A minibinder for the YhcG PDDEXK nuclease domain-containing protein, mutation by mutation

The starting design is a helical minibinder of 79 residues that lies with its first helix against the target, a YhcG PDDEXK nuclease domain-containing protein from Bacteroidota. All structures and binding changes described here are computed predictions, not laboratory observations.

Target sequence, possibly a single domain of the protein: MKSSAVVHEYFKRVFDDYIVLVQLNPIDYSGLELIVHPNKKLEKTKMQFDEDIKEDLEVDEFKSITALEFNLYLKGLV

Starting binder sequence: MLELLKYLLSMALRQFVRSGGQRVESLLRAVRFASAYPGLDSEKIEELYYAVMRRDVEEAERIAEEILEEIERKIRARQ

Structure prediction before any mutation:
Amino acid sequence: MKSSAVVHEYFKRVFDDYIVLVQLNPIDYSGLELIVHPNKKLEKTKMQFDEDIKEDLEVDEFKSITALEFNLYLKGLV
Amino acid sequence: MLELLKYLLSMALRQFVRSGGQRVESLLRAVRFASAYPGLDSEKIEELYYAVMRRDVEEAERIAEEILEEIERKIRARQ
Repeated sequence: MKSSAVVHEYFKRVFDDYIVLVQLNPIDYSGLELIVHPNKKLEKTKMQFDEDIKEDLEVDEFKSITALEFNLYLKGLV
Repeated sequence: MLELLKYLLSMALRQFVRSGGQRVESLLRAVRFASAYPGLDSEKIEELYYAVMRRDVEEAERIAEEILEEIERKIRARQ
């Protein structure tokens, strides 16, 4: 990795047959949202959050996860 | 699907309102998901779309909250 200045934060919540995962850059609040459909189809959406995003995710019952787990979903290995 | 819709719409609405109507993309995505779900009030979802396109924060918030209430009622009815 050419730049290691940013440590992303990762979150996940399971919604019945769907899984939603969030990657957050805590410096500029940019991020990536993954929606995993019941048929394993992955939707990726670039997001621009705000400074309240971690509180919002906590209210919505997301839990903190590792970069490893997030990347397994991103690469379709789960 | 209803719980996902609740998350998508509520998260998008919070971001739209907090941005003063500047950040529309996630709310328009939520509208798309809601439009694909049979059984929701399609006229109200269409009204939400136009309120978001006008960046009418007060109207969009009112309509979205009504849709969220309908979603919540349907979730509770399934239990």

Along helix 1, the binder's Leu4, Tyr7, Leu8 and Met11 cover a hydrophobic surface formed by target Phe15, Tyr18, Val20, Ile35, Ile53 and Phe62. Farther along, binder Arg14 and Arg18 meet the target's acidic Asp52, Asp56 and Asp60. The binder also contributes Arg23 from the following loop and Arg29 from helix 2. Each variant mutates the running best, which at first is this design.

1. E3K and R14M change Glu3, which rests on target Phe15, and Arg14, which forms salt bridges with target Asp56 and Asp60. The variant ranks far worse than the start. The model cannot place it reliably, so there are no new contacts to read. Losing a positive charge beside two aspartates is a plausible cause, though the charge reversal at position 3 may contribute.

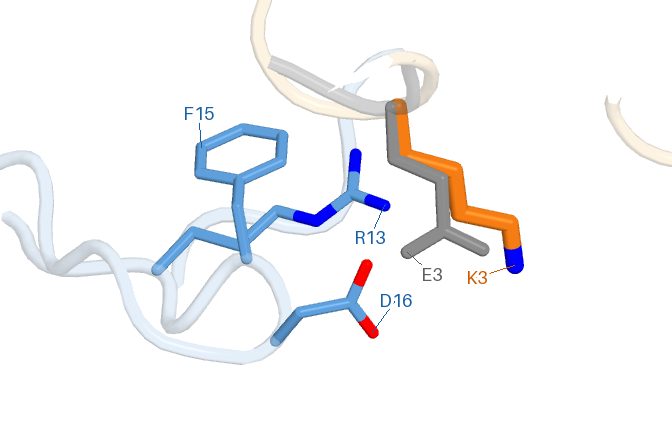
E3K, laid onto the earlier design's pose near target Arg13, Phe15 and Asp16, with the old side chain gray, the new one orange and target residues blue. In every panel, a dashed line is a polar contact in that particular model; the description keeps to bonds found in a majority of the models.

2. Y7G comes with L8I. Tyr7 sits among target Phe15, Val20, Asp60 and Phe62 and hydrogen-bonds to target Glu33, while Leu8 touches target Ile35. The pair is predicted to diminish binding greatly, and no dependable bound arrangement emerges. Glycine removes the whole ring and tends to loosen helices, which makes it the likelier cause, although the mutations are not separated.

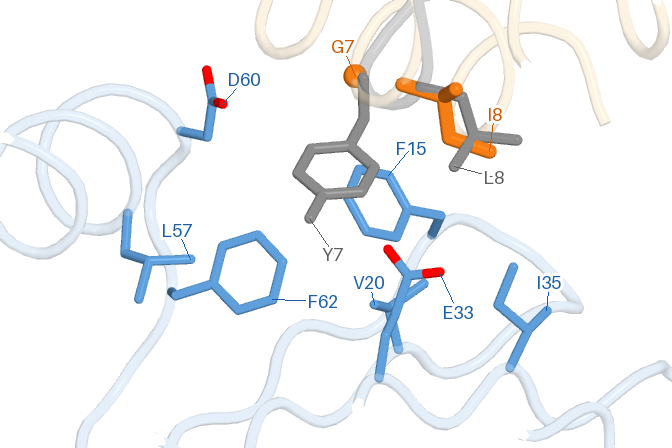
Y7G and L8I with target Phe15, Val20, Glu33, Ile35 and Phe62.

3. E3K and L8W alter the helix 1 residues lying against target Phe15 and Ile35, respectively. By the model, this variant is much less likely to bind. Lys3 keeps its contact and adds a salt bridge to target Asp16, and Trp8 still meets Ile35, but binder Arg29 loses its hydrogen bond to target Thr45. Tryptophan may be too bulky here, or Lys3 may be unfavorable despite its new partner.

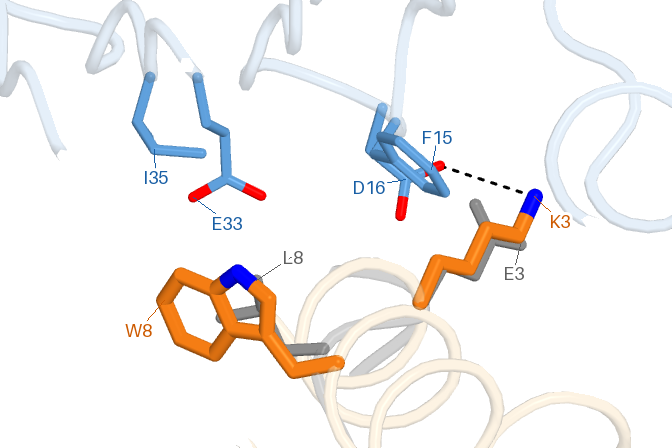
E3K and L8W with target Phe15, Asp16, Glu33 and Ile35.

4. R18D replaces an arginine that pairs with target Asp52 and Asp56, and F33H replaces a helix 2 phenylalanine that only grazes target Ile35 and Glu43. Together they rank worse. His33 makes a hydrogen bond to Glu43, but Asp18 lands near target Asp50. Trading attraction for repulsion in this acidic region probably outweighs anything the histidine offers.

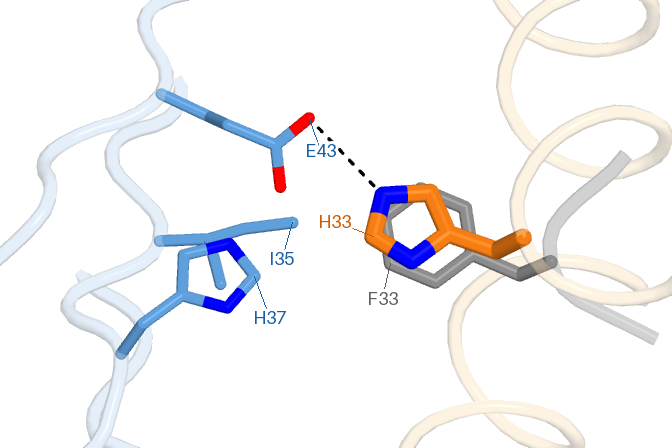
F33H with target Ile35, His37 and Glu43.

5. R29V and F33H both fall in helix 2, where Arg29 has a salt bridge to target Glu33 and a hydrogen bond to target Thr45, and Phe33 skims target Ile35 and Glu43. The variant ranks better and becomes the running best, carrying both mutations forward. His33 again bonds to Glu43, Val29 only brushes Glu43 and Thr45, and binder Met11 gains contact with target Leu57. Histidine plausibly suits an acidic neighbor better than phenylalanine, and a smaller residue at 29 may let the helices settle, but neither can be credited alone.

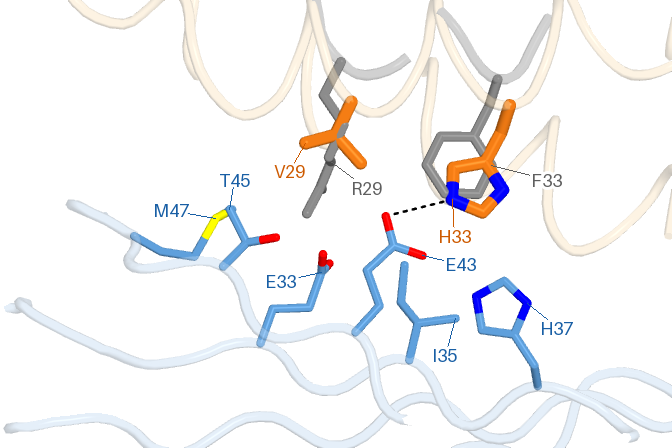
F33H and R29V with target Glu33, Ile35, Glu43 and Thr45.

6. M11R puts a charge where Met11 lies against Ile53, Asp56 and Leu57 of the target's helix. The ranking is about the same, and the running best is kept. Arg11 forms a salt bridge with target Glu33, while binder Tyr7 loses its hydrogen bond to that residue and its contact with target Val20. The new pairing may roughly repay what is given up.

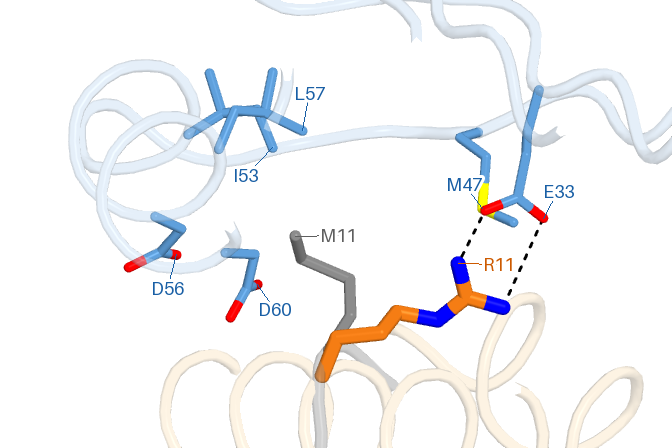
M11R with target Glu33, Ile53, Asp56 and Leu57.

7. S26N enlarges a helix 2 serine that touches target Met47. This mutation is predicted to diminish binding. Asn26 touches the same methionine, so the contacts do not explain the result. Possibly a larger polar group is harder to accommodate against a nonpolar side chain.

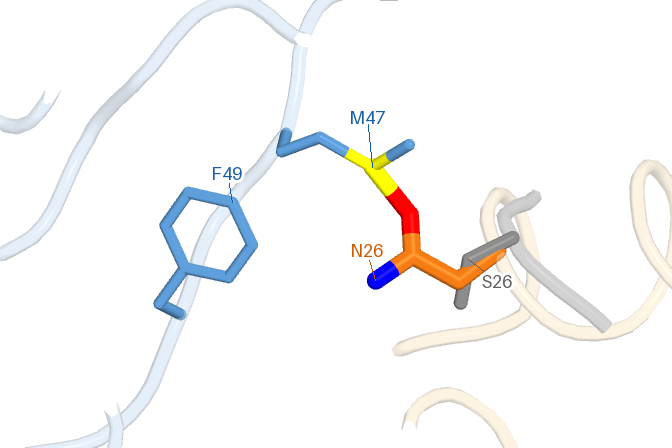
S26N with target Met47 and Phe49.

8. L4M and Y7R change Leu4, which lies on target Phe15 and Tyr18, and Tyr7, with its ring against target Phe15, Val20, Asp60 and Phe62. The result ranks far worse. Met4 adds contact with Val20, and Arg7 pairs with Asp60 but comes close to the target's positive Arg13. Binder Leu8 and Met11 also lose hold of target Ile35 and Ile53, respectively. A charge in place of the ring probably disturbs the hydrophobic seam, though Met4 may share responsibility.

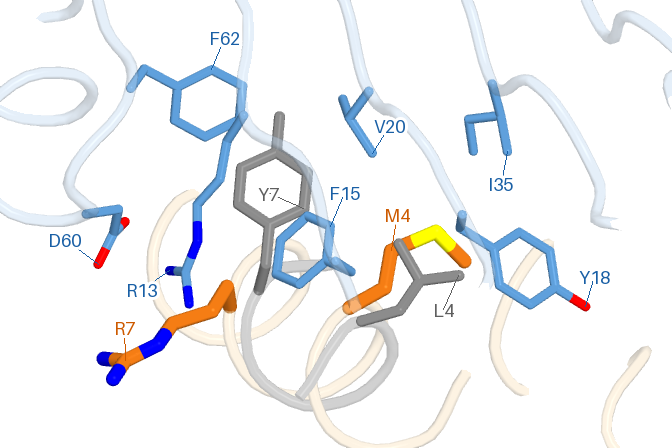
Y7R and L4M with target Arg13, Phe15, Tyr18, Val20 and Asp60.

9. Y7I replaces that same ring and its hydrogen bond to target Glu33, while R23T shortens a loop arginine resting on target Gln48. The model makes this variant far less likely to bind. Ile7 retains target Phe15, Asp60 and Phe62 but reaches neither Val20 nor Glu33, and Thr23 finds no lasting partner. Both replacements are short and branch near the backbone, so either may lack the necessary reach.

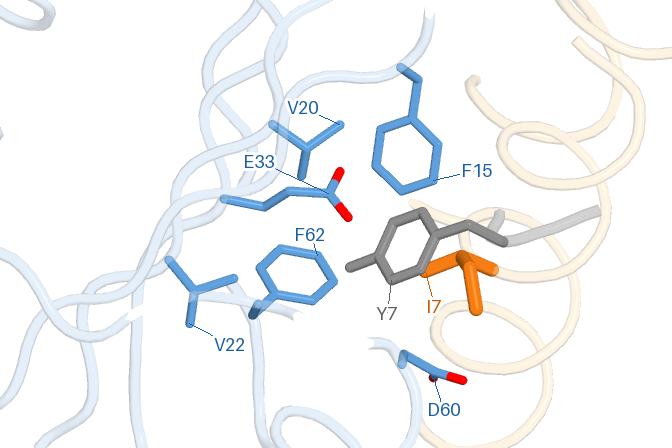
Y7I with target Phe15, Val20, Glu33, Asp60 and Phe62.

10. R14Q and V29T affect the arginine bridging to target Asp56 and Asp60 and the valine at the fringe of target Glu43 and Thr45. They are predicted to diminish binding sharply. Gln14 makes only glancing contact with target Asp50 and Asp56, Thr29 has no stable contact, and binder Met11 shifts toward target Met47 and Phe49. Since Val29 touches so little, the lost charge is the more likely explanation, as suspected in variant 1.

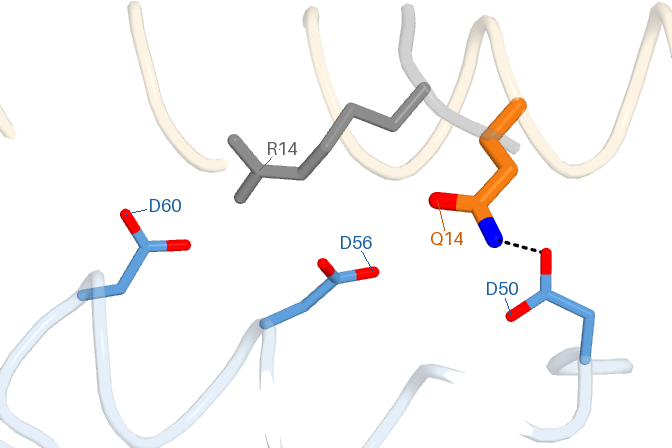
R14Q with target Asp50, Asp56 and Asp60.

11. R23L makes the loop residue on target Gln48 hydrophobic. Predicted binding is essentially unchanged, so Arg23 stays. Leu23 spreads across target Gln48, Phe49 and Asp50, while binder Tyr7 loses target Val20 and its bond to target Glu33. Position 23 apparently does not need a charge if its side chain can lie along this stretch.

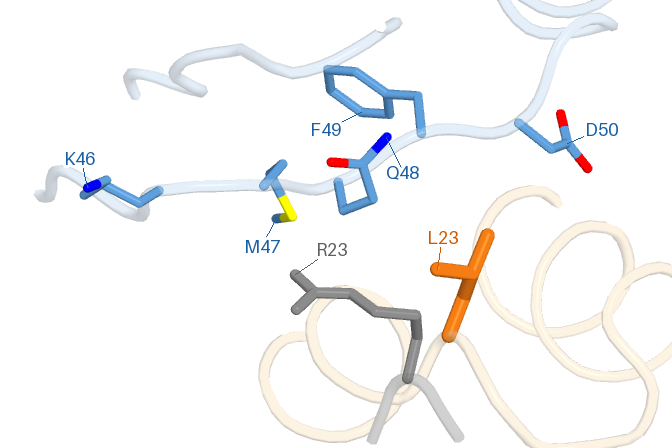
R23L with target Gln48, Phe49 and Asp50.

12. E3V changes a glutamate near the beginning of helix 1 that is just within reach of target Arg13 and Phe15. It ranks worse. Val3 settles on Phe15, but binder Tyr7 loses target Asp60, and binder Met11 exchanges target Asp56 and Leu57 for Phe49. Glutamate may help by complementing Arg13, and it generally favors a helix more than valine does.

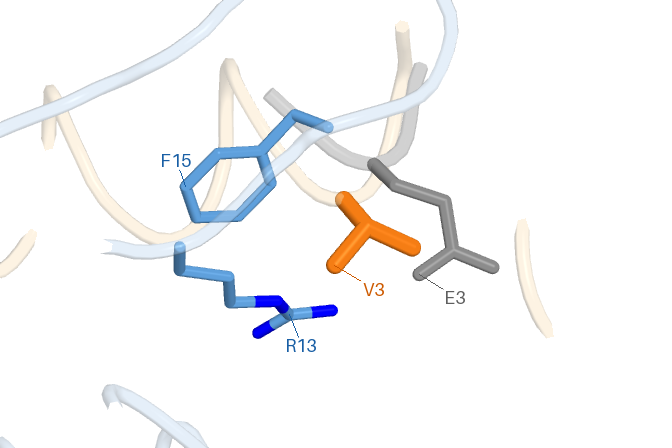
E3V with target Arg13 and Phe15.

13. R23K and M53Q change the loop arginine on target Gln48 and a helix 3 methionine with no persistent target contact. This variant is less likely to bind, by the model. Lys23 touches target Gln48, Phe49 and Asp50, as Leu23 does in variant 11, and Gln53 stays off the interface. These contacts offer no clear explanation, and an effect on the binder's own fold is only a possibility.

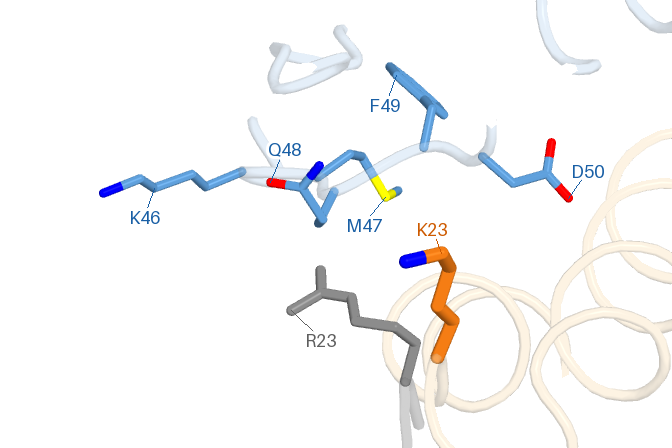
R23K with target Gln48, Phe49 and Asp50.

14. M11R is combined with H33M. Met11 lies on target Ile53, Asp56 and Leu57, and His33 hydrogen-bonds to target Glu43. The combination ranks far worse. Arg11 again pairs with target Glu33, but Met33 now touches target Tyr18, and binder Arg14 and Arg18 lose their bridges to target Asp60 and Asp56, respectively. Because M11R alone is about neutral, the loss points to H33M or its interplay with Arg11, perhaps through a shift in how the binder sits.

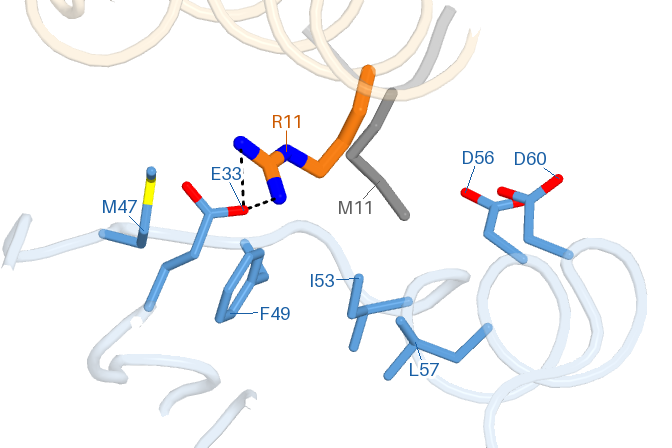
M11R with target Glu33, Phe49, Ile53, Asp56 and Leu57.

15. R18K keeps the positive charge of a residue that bridges to target Asp50 and Asp56 and leans on target Asp52. It is predicted to boost binding and joins R29V and F33H in the running best. Lys18 concentrates on Asp50. Binder Gln15 gains contact with target Met47 and a hydrogen bond to the backbone of target Gln48, binder Met11 moves from target Asp56 and Leu57 to Phe49, and binder Tyr7 releases target Asp60. Lysine seems to let helix 1 sit closer to the target segment from Met47 to Asp50, which may matter more than arginine's wider pairing.

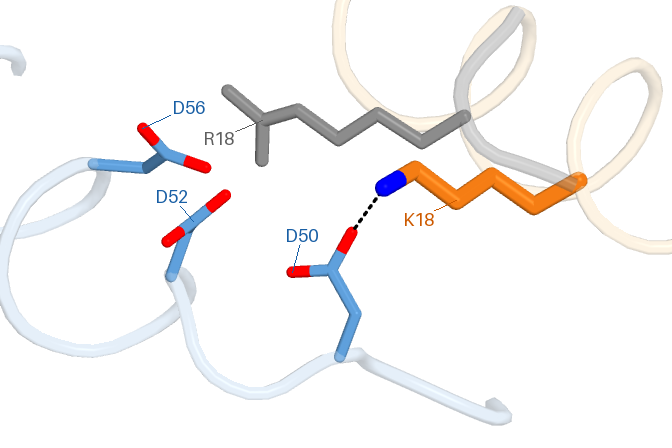
R18K with target Asp50, Asp52 and Asp56.

16. L5I changes a helix 1 leucine that has no regular target partner, and K18R changes the lysine paired with target Asp50. The variant ranks worse. Ile5 remains out of contact, while Arg18 bridges to target Asp50, Asp52 and Asp56, and binder Gln15 loses its hold on target Gln48. This largely mirrors variant 15, suggesting that arginine is responsible and that extra salt bridges need not mean a better fit.

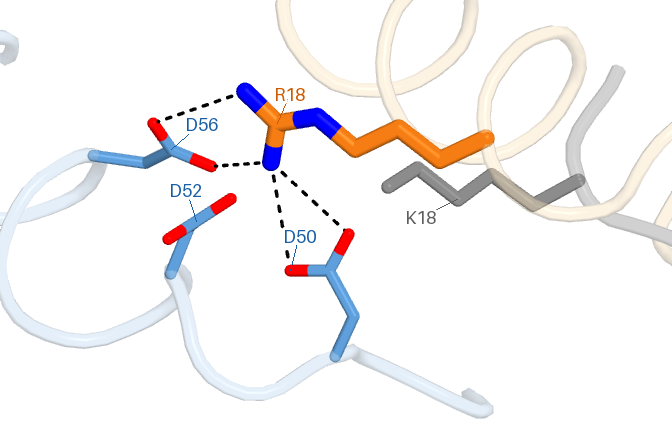
K18R with target Asp50, Asp52 and Asp56.

17. Y7F removes the hydroxyl from Tyr7, which now contacts target Phe15, Val20 and Phe62 and hydrogen-bonds to target Glu33. By the model, binding is about as likely as before, and the running best keeps tyrosine. Phe7 stays on Phe15 and Phe62 and picks up target Leu57 and Asp60 in place of Val20 and Glu33. The aromatic ring therefore appears to matter more than the hydrogen bond.

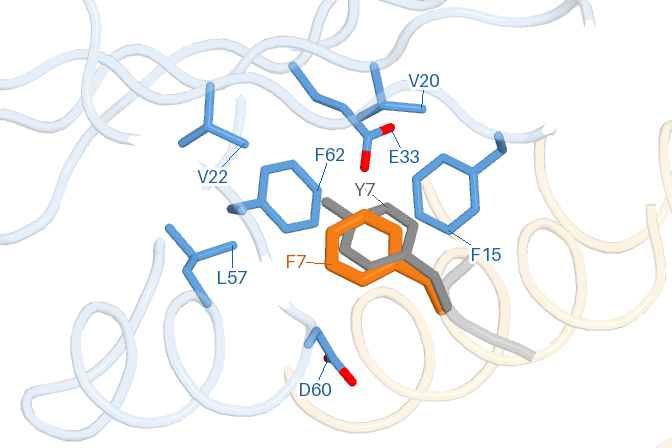
Y7F with target Phe15, Val20, Glu33, Leu57, Asp60 and Phe62.

18. K18R is paired with R23P. Lys18 holds target Asp50, and Arg23 rests on target Gln48 while hydrogen-bonding to the backbone of target Lys46. These mutations are predicted to diminish binding severely. Arg18 again spans target Asp50, Asp52 and Asp56, and Pro23 scarcely reaches Gln48. The drop exceeds that of variant 16, so proline probably adds a cost, through lost contact or by constraining the loop.

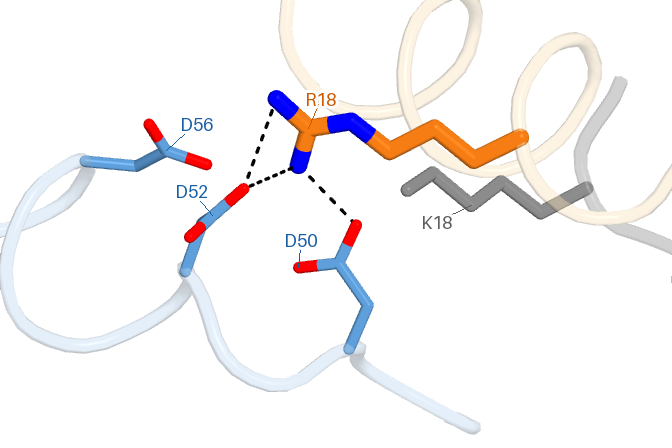
K18R beside target Asp50, Asp52 and Asp56.

19. Y7W and K18W replace the tyrosine among target Phe15, Val20, Glu33 and Phe62 and the lysine on target Asp50. The variant ranks worse. Trp7 keeps the hydrogen bond to Glu33 and touches the same residues as Phe7 in variant 17, whereas Trp18 makes no sustained contact. The missing salt bridge is the likelier cause, although the larger ring at position 7 is not tested alone.

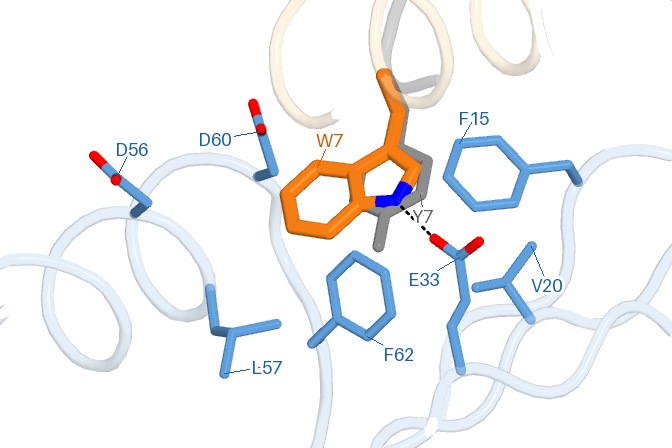
Y7W with target Phe15, Glu33, Leu57, Asp60 and Phe62.

The overall best is variant 15, which carries R18K, R29V and F33H. It ranks far better than the starting design, and its interface is predicted with confidence.

Final binder sequence: MLELLKYLLSMALRQFVKSGGQRVESLLVAVRHASAYPGLDSEKIEELYYAVMRRDVEEAERIAEEILEEIERKIRARQ

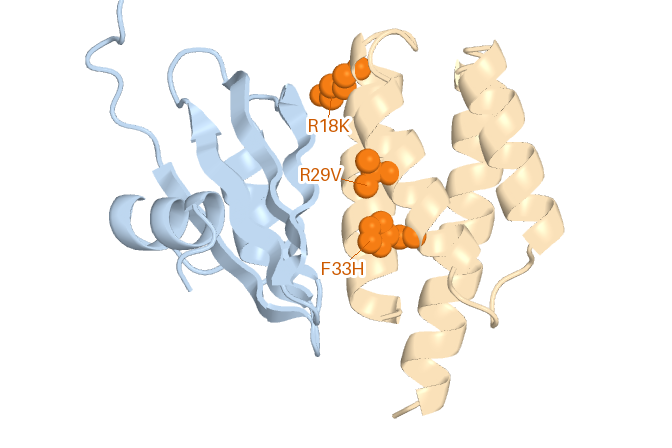
The whole final complex, with the target pale blue, the binder pale orange and the side chains of R18K, R29V and F33H as orange spheres.

The predictions favor a binder that covers this target's hydrophobic surface with Leu4, Leu8, Met11 and an aromatic residue at position 7. Tyrosine and phenylalanine serve about equally there, while variants containing glycine, arginine or isoleucine, each with a second mutation, rank far worse. Position 11 also tolerates arginine, which finds target Glu33.

Facing the target's aspartates, the model prefers positive side chains: Arg14 for target Asp56, and lysine over arginine at 18 for target Asp50, an arrangement in which binder Gln15 reaches the backbone of target Gln48. On helix 2, it favors Val29 together with His33, which joins binder Arg32 in engaging target Glu43. It also prefers serine to asparagine at 26, and glutamate to valine at 3, where the final design pairs with target Arg13. Loop position 23 accepts arginine or leucine.

On the less certain evidence of paired mutations, the predictions argue against removing the positive charge at binder position 14 or 18, and against tryptophan at 8, threonine or proline at 23, and methionine at 33.